# Side-chain swaps in a nanobody against a bacterial DUF448 protein

The target is a bacterial DUF448 domain-containing protein: MLATAAKPLKKRSTGPLRTCLACHAKKAKNDLCRFAVTREGVLVLDKAYRLDGRGAYACLDSACIQRLLRNTKKLHKAFRRQNLKVSEDLHAIFRSGE

The starting nanobody, numbered sequentially like the target, is: QVQLVESGGGLVQAGDSLRLSCAASGRNFDYYNMGWFRQALGKEREFVAVIRATRGVTYYTDSVKGRFTISRDNAKNTVYLQMNSLKPEDTAVYYCARVRRLITTSDFSESDYAYWGQGTQVTVSS

The two are predicted to dock like this:
């Protein structure tokens, strides 16, 4: 007999969908993480969804996030900025997050 | 290494409240989802609640919705479970757990969690 682990029914969030910039899946905001860019041009993870301006979204999955953080052309296009910087601290967090 | 230490369990009467605390060690606490599980005598350990790193989104098993509240204090590396209107059926060892992966939606199964506390006993008498 193949036993399937029972999972609690999770509450599905409603609201506008956003597209993961790495894998192109469309999901509600609760199922995505948001990145924003500071006035200084530094990419940050907007954990509380409180930063102003344009956002880019990725799945809540480290593989999608790593792919996005390494794709400078997509980030420049998404934020319409050539001077965008991804800090080494941000890279390191997702590189070591297994 | 990550260590999780639960506290706040005890013996209470039905209808009472308890607040469990879980202190976590290690770096990047605020990037991990944190969960509470419980195990009643003779039963498998079951999911109770999770609070996610992103947006502080919470999910609860149906039997505790409206009575239990999970919260976190990232400055103190601590997660809490406020348990109100306790019932004898809530009697169990309660475990704090941290997910394996940063920033994930895989957080309802035991196998999604890499680090576990030793557990704290909650006993609710009628």
């Amino acid at each position: 007999m193949l036993a399937t682990a029972a999972k609690p029914l999770k509450k599905r969030s409603t609201g506008p969908l956003r597209t993961c910039l790495a894998c192109h899946a469309k999901k509600a905001k609760n199922d995505l993480c948001r990145f924003a860019v500071t006035r200084e041009g530094v990419l940050v993870l907007d954990k509380a969804y409180r930063l102003d301006g344009r956002g880019a979204y990725a799945c809540l999955d480290s593989a999608c996030i790593q792919r996005l953080l390494r794709n400078t052309k997509k980030l420049h296009k998404a934020f319409r900025r050539q001077n965008l910087k991804v800090s080494e601290d941000l890279h390191a967090i997702f590189r070591s997050g297994e | 290494q990550v260590q999780l230490v639960e506290s706040g369990g005890g013996l209470v009467q039905a209808g009472d409240s308890l607040r469990l605390s879980c202190a976590a060690s290690g770096r990047n606490f605020d990037y991990y989802n944190m969960g509470w599980f419980r195990q009643a005598l003779g039963k498998e350990r079951e999911f109770v609640a999770v609070i996610r790193a992103t947006r502080g989104v919470t999910y609860y098993t149906d039997s505790v919705k409206g009575r239990f509240t999970i919260s976190r204090d990232n400055a103190k590396n601590t997660v809490y479970l406020q348990m109100n209107s306790l019932k004898p059926e809530d009697t169990a060892v309660y475990y704090c757990a941290r997910v394996r992966r940063l920033i994930t939606t895989s957080d309802f199964s035991e196998s999604d969690y890499a680090y576990w506390g030793q557990g704290t006993q909650v006993t609710v008498s009628s």

All structures and changes in binding described here are computed predictions rather than measurements.

## Round 1: I103F

Binder I103, in CDR3, packs against target C33, L60, I65 and F94. For predicted binding, this swap is harmful, and the starting design remains the template. No reliable pose emerges; the larger ring may fit poorly in this setting.

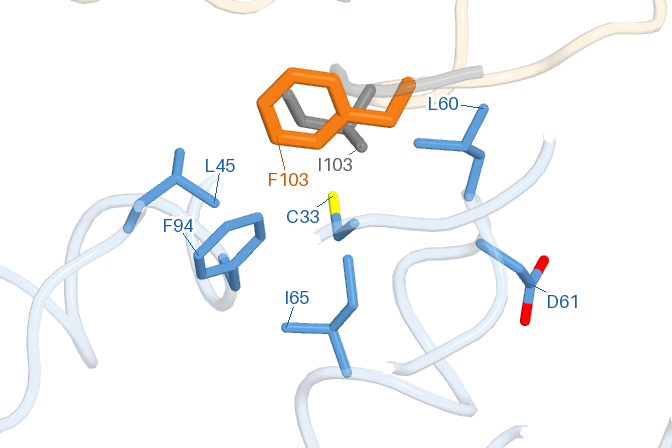
I103F near target C33, L60, I65 and F94, with the old side chain gray, the new one orange and target residues blue. In every panel, a dashed line is a polar contact in that particular model; the text follows the consensus of the predictions, so the two can differ.

## Round 2: N28F

Binder N28, in CDR1, only grazes target I93. With phenylalanine here, predicted binding is probably indistinguishable from the template's, and the swap is dropped. The pose is too uncertain to show whether the ring finds a partner.

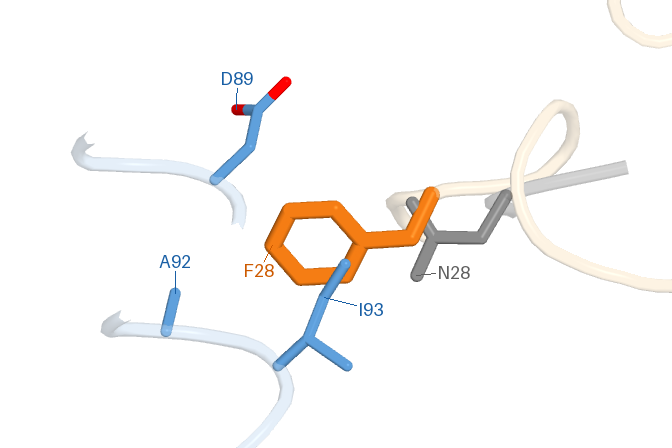
N28F near target D89, A92 and I93.

## Round 3: A53L

In CDR2, binder A53 lies just within reach of target K47. The leucine variant matches the template in predicted binding and is not kept. Leucine merely brushes target L45, while contacts gained and lost elsewhere may cancel out.

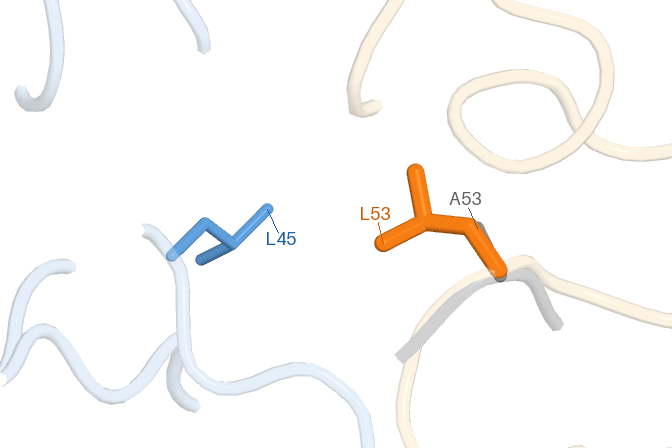
A53L near target L45.

## Round 4: Y31V

Binder Y31, in CDR1, rests against target L45, K47 and I93. The valine variant is predicted to perform worse than the template, which stands. No dependable pose results, but valine is plausibly too short to span these residues.

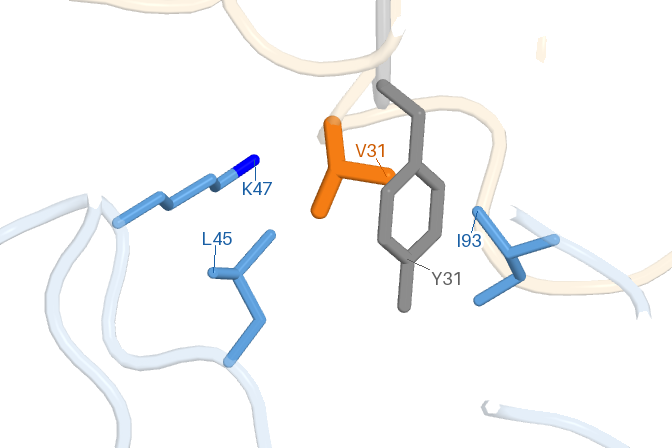
Y31V near target L45, K47 and I93.

## Round 5: Y31T

The same tyrosine, lying on target L45, K47 and I93, becomes threonine. This swap harms predicted binding and is discarded. The pose is unresolved, though a hydroxyl on a short side chain seems no substitute for the ring.

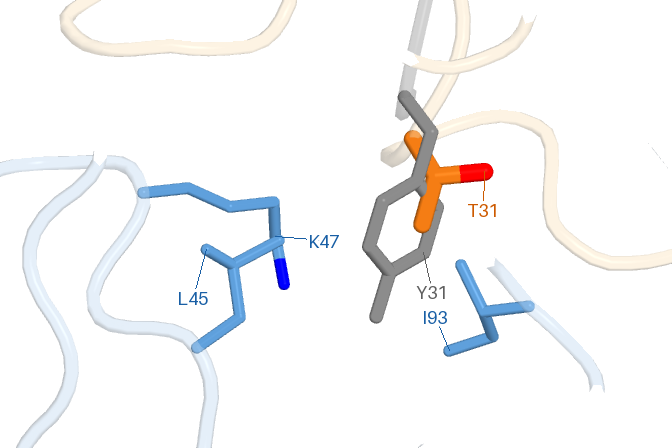
Y31T near target L45, K47 and I93.

## Round 6: F108R

Binder F108, in CDR3, packs against target P8 and K10. The arginine variant is probably indistinguishable from the template in modelled binding and is set aside. Arginine makes no stable contact, and binder framework residue F47 also loses target P8, suggesting that this packing contributes little.

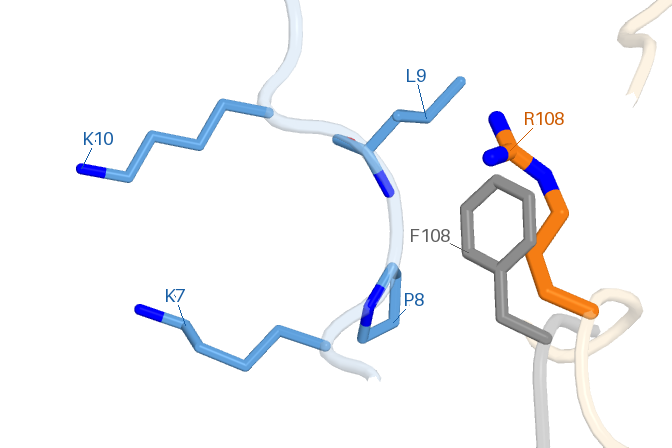
F108R near target K7, P8, L9 and K10.

## Round 7: T104M

Binder T104, in CDR3, has only glancing contact with target L60. The methionine variant underperforms the template in predicted binding and is dropped. With no trustworthy pose, contacts cannot explain the loss.

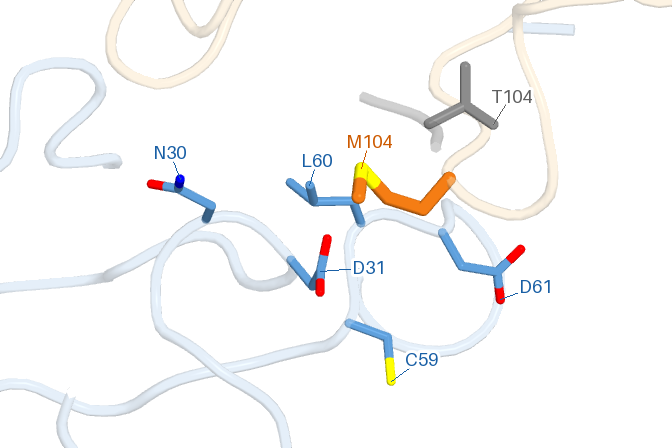
T104M, overlaid on the template's pose, near target N30, D31, L60 and D61.

## Round 8: Y59N

Binder Y59, in CDR2, lies along target K10 and K11. The asparagine variant is expected to perform worse, so tyrosine stays. Its placement is uncertain, but a small amide probably cannot cover the lysines' hydrocarbon stems as a ring does.

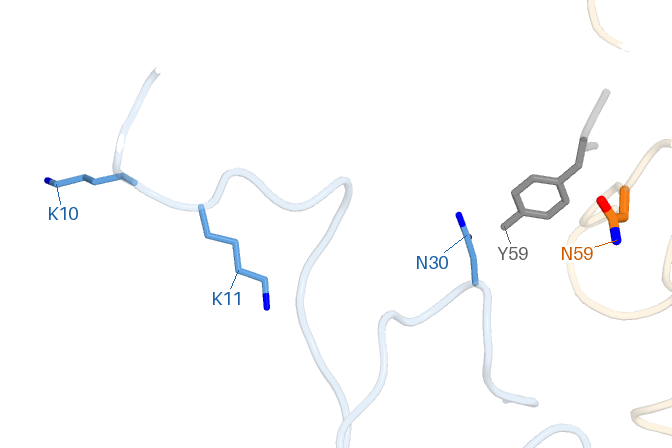
Y59N near target K10, K11 and N30.

## Round 9: A53R

Binder A53, at the fringe of target K47, now becomes arginine. The swap is harmful to predicted binding and is not retained. No clear pose emerges. Since leucine is tolerated, positive charge near the target lysine is a likelier cause than added bulk alone.

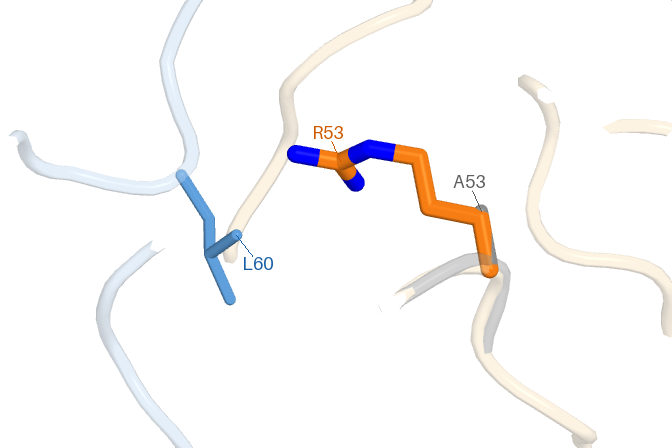
A53R, overlaid on the template's pose, near target L60.

## Round 10: R55G

Binder R55, in CDR2, hydrogen-bonds to target N30, packs on target Y49 and forms a main-chain hydrogen bond with target K47. With glycine, modelled binding is probably tighter, and this variant becomes the template.

Only the main-chain bond survives, while binder Y31 trades target K47 for F94. The arginine's side-chain contacts thus appear dispensable. Glycine may let the loop turn more easily, or help by removing positive charge beside target K47.

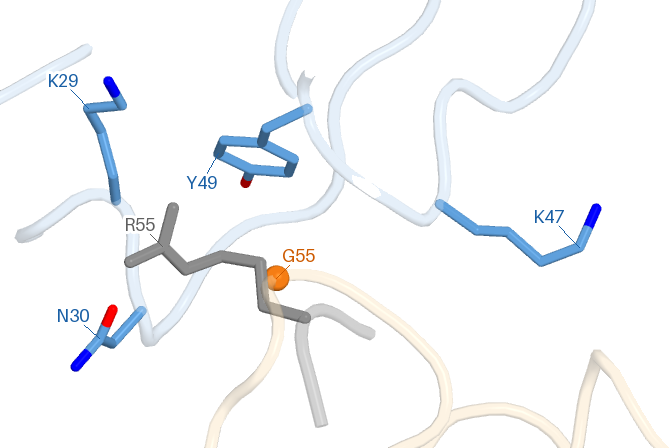
R55G near target K29, N30, K47 and Y49.

## Round 11: Y31I

Binder Y31 now packs against target L45, I93 and F94. The isoleucine variant falls far below the template in predicted binding and is discarded. It has no reliable pose. All three replacements tried here are smaller and β-branched, which suggests that the ring's reach and shape matter beyond hydrophobicity.

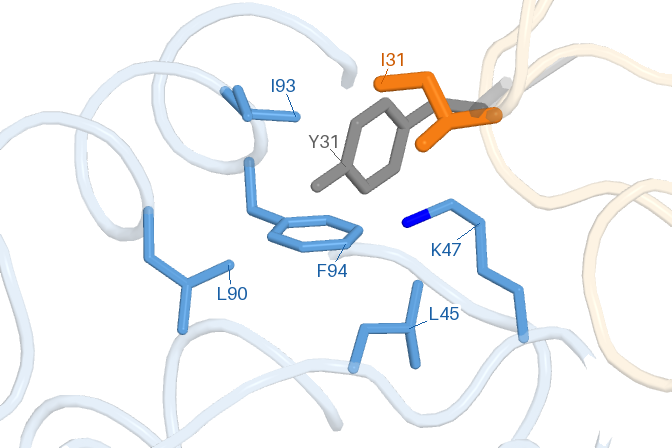
Y31I, overlaid on the template's pose, near target L45, K47, I93 and F94.

## Round 12: G56D

Binder G56, in CDR2, scarcely meets target K47. The aspartate variant is predicted to perform worse, leaving the template unchanged. The pose is unresolved; glycine's backbone freedom may be worth more than a possible charge pair with the lysine.

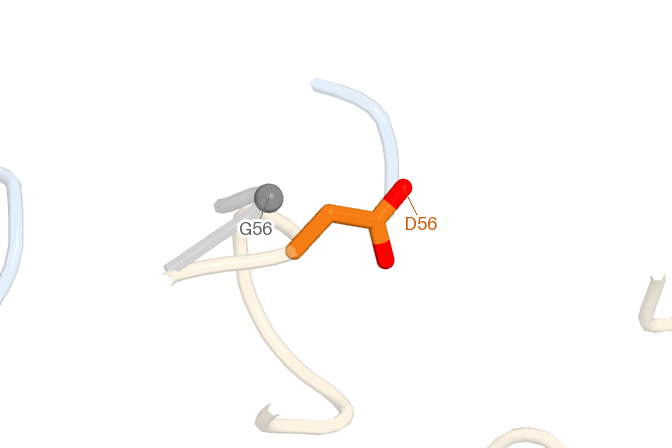
G56D, overlaid on the template's pose, with no target residue close enough to draw.

## Round 13: I103R

Binder I103 sits against target L60, I65 and F94. For predicted binding, arginine is severely harmful and is rejected. No dependable pose is found, but placing a charge among these nonpolar side chains is likely to be costly.

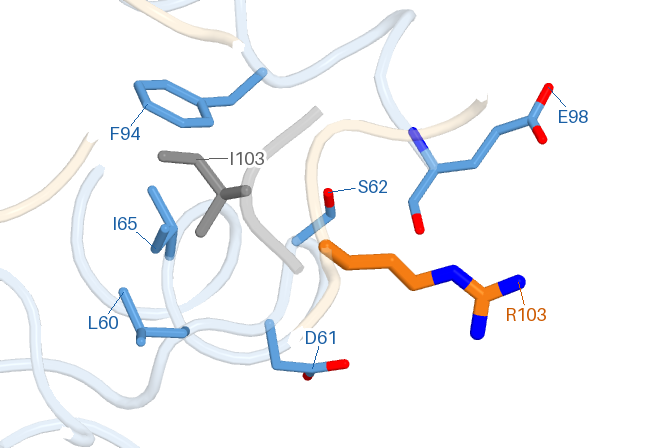
I103R, overlaid on the template's pose, near target L60, D61, I65 and F94.

## Round 14: L102R

Binder L102, in CDR3, packs on target I93 and G97. The arginine variant is probably indistinguishable from the template in predicted binding and is not adopted. Arginine still packs on target I93 and hydrogen-bonds to its backbone, so this position seems exposed enough to accept a charge.

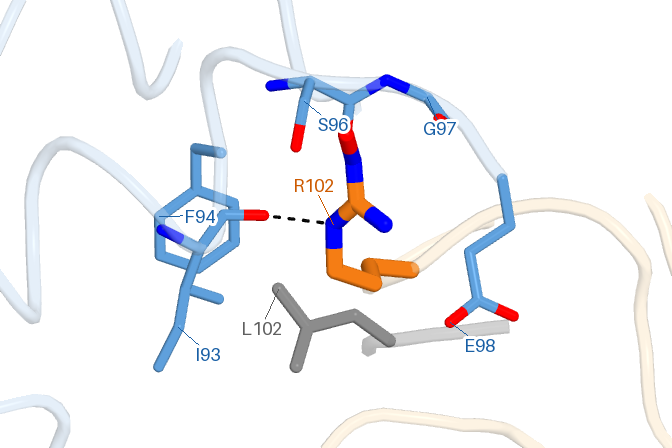
L102R near target I93, F94, G97 and E98.

## Round 15: T104V

Binder T104, marginally touching target L60, becomes the similarly shaped valine. This variant underperforms the template in predicted binding and is dropped. Its pose is uncertain. Both methionine and valine lack threonine's hydroxyl, which may help shape CDR3 or keep it solvated.

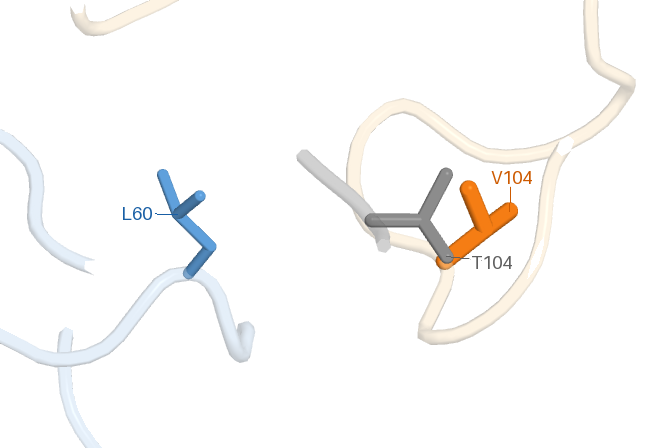
T104V, overlaid on the template's pose, near target L60.

## Round 16: I103F

Binder I103, against target L60, I65 and F94, again becomes phenylalanine, now alongside G55. The variant is predicted to perform better than the template and replaces it.

The ring keeps those partners and adds target L45, D61 and I93, although binder Y31 loses target F94. Broader coverage of this largely hydrophobic patch plausibly explains the gain. R55G is the only difference from round 1, so the ring's benefit appears to depend on it, perhaps through a shift in how the binder sits.

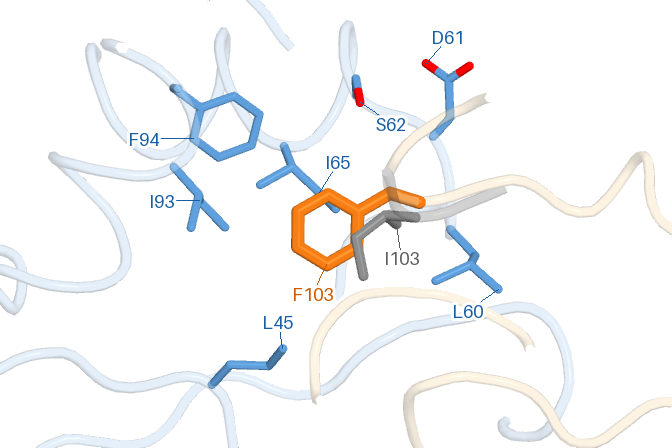
I103F, with the earlier binder overlaid on the variant's pose, near target L45, L60, I65, I93 and F94.

## Round 17: N28F

Binder N28 now packs on target I93. For predicted binding, phenylalanine is beneficial, and it enters the template.

The ring covers target A92 and I93, a nonpolar helix surface that probably suits it better than an amide. Binder Y31 regains target K47, while binder F103 loses target I93. Given the neutral result in round 2, the gain seems to need R55G, I103F or both.

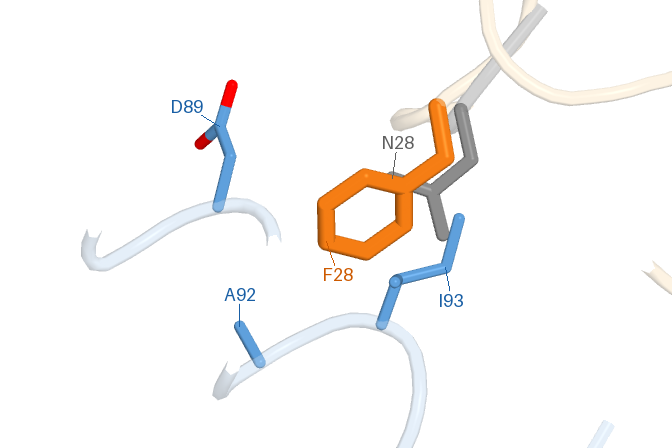
N28F near target D89, A92 and I93.

## Round 18: L102V

Binder L102 packs on target I93 and F94 and makes a backbone hydrogen bond with target S62. With valine, modelled binding is probably tighter, and the swap is carried forward.

Valine packs on target E98 and forms a main-chain hydrogen bond with it. Binder F28 also reaches that residue, and binder Y32 hydrogen-bonds to it. The shorter side chain may leave room for the end of the target chain to settle between CDR1 and CDR3.

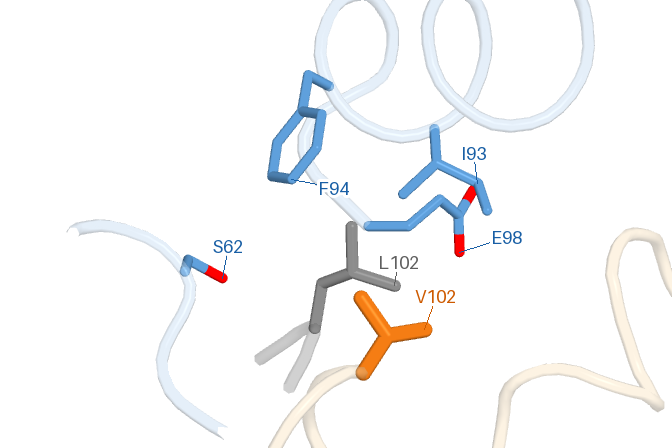
L102V near target S62, I93, F94 and E98.

## Round 19: D30E

Binder D30, in CDR1, packs against target K47, its salt-bridge partner in the starting design. The glutamate variant falls far short of the template in predicted binding and is discarded. No reliable pose emerges, but with charge unchanged, the extra length is the likely problem.

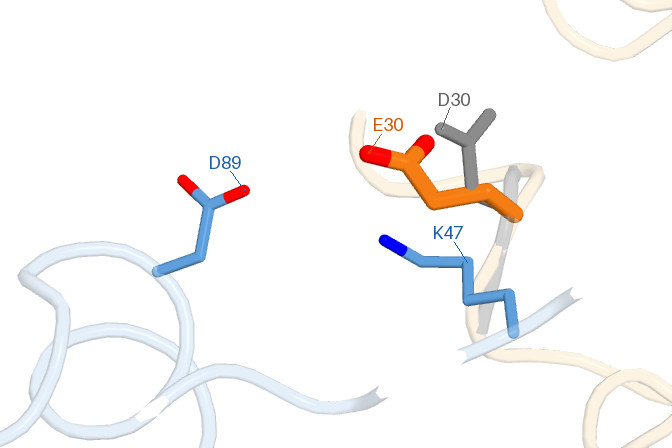
D30E, overlaid on the template's pose, near target K47 and D89.

## The resulting design

The best design carries N28F/R55G/L102V/I103F. It is predicted to bind far better than the starting nanobody, with a confidently modelled interface.

Its sequence is: QVQLVESGGGLVQAGDSLRLSCAASGRFFDYYNMGWFRQALGKEREFVAVIRATGGVTYYTDSVKGRFTISRDNAKNTVYLQMNSLKPEDTAVYYCARVRRVFTTSDFSESDYAYWGQGTQVTVSS

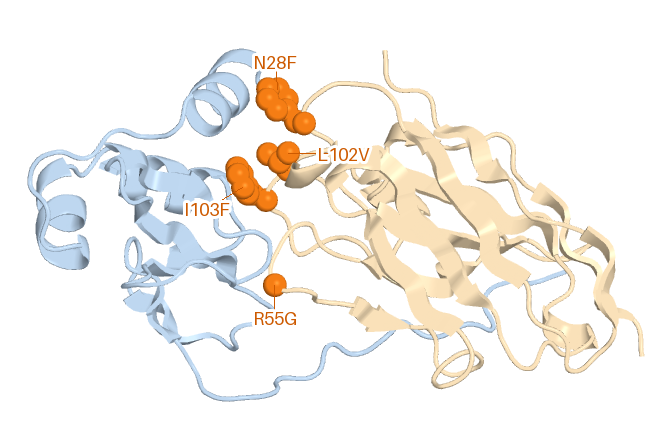
The final complex, with the target pale blue, the binder pale orange and side chains that differ from the start as orange spheres.

## What the target wants from a binder

The predictions favor aromatic side chains over the target's hydrophobic surface. In the final model, binder Y31 covers target L45, K47 and I93 and hydrogen-bonds to target D89. Binder F103 packs on target I65 and F94 and shares a main-chain hydrogen bond with target D61, while binder F28 lies on target A92, I93 and E98. Both phenylalanines help only in designs already carrying G55.

Around these rings, the predictions favor compact residues: glycine at binder 55 for a main-chain bond with target K47, aspartate at binder 30 beside that lysine, and valine at binder 102, which engages target E98 together with binder Y32. Since E98 ends the modelled sequence, those contacts could differ in a longer protein. Binder G56, Y59 and T104 each fare better than the replacements tried.

The predictions disfavor β-branched residues at binder 31, arginine at binder 53 or 103, and even a modest lengthening of binder D30.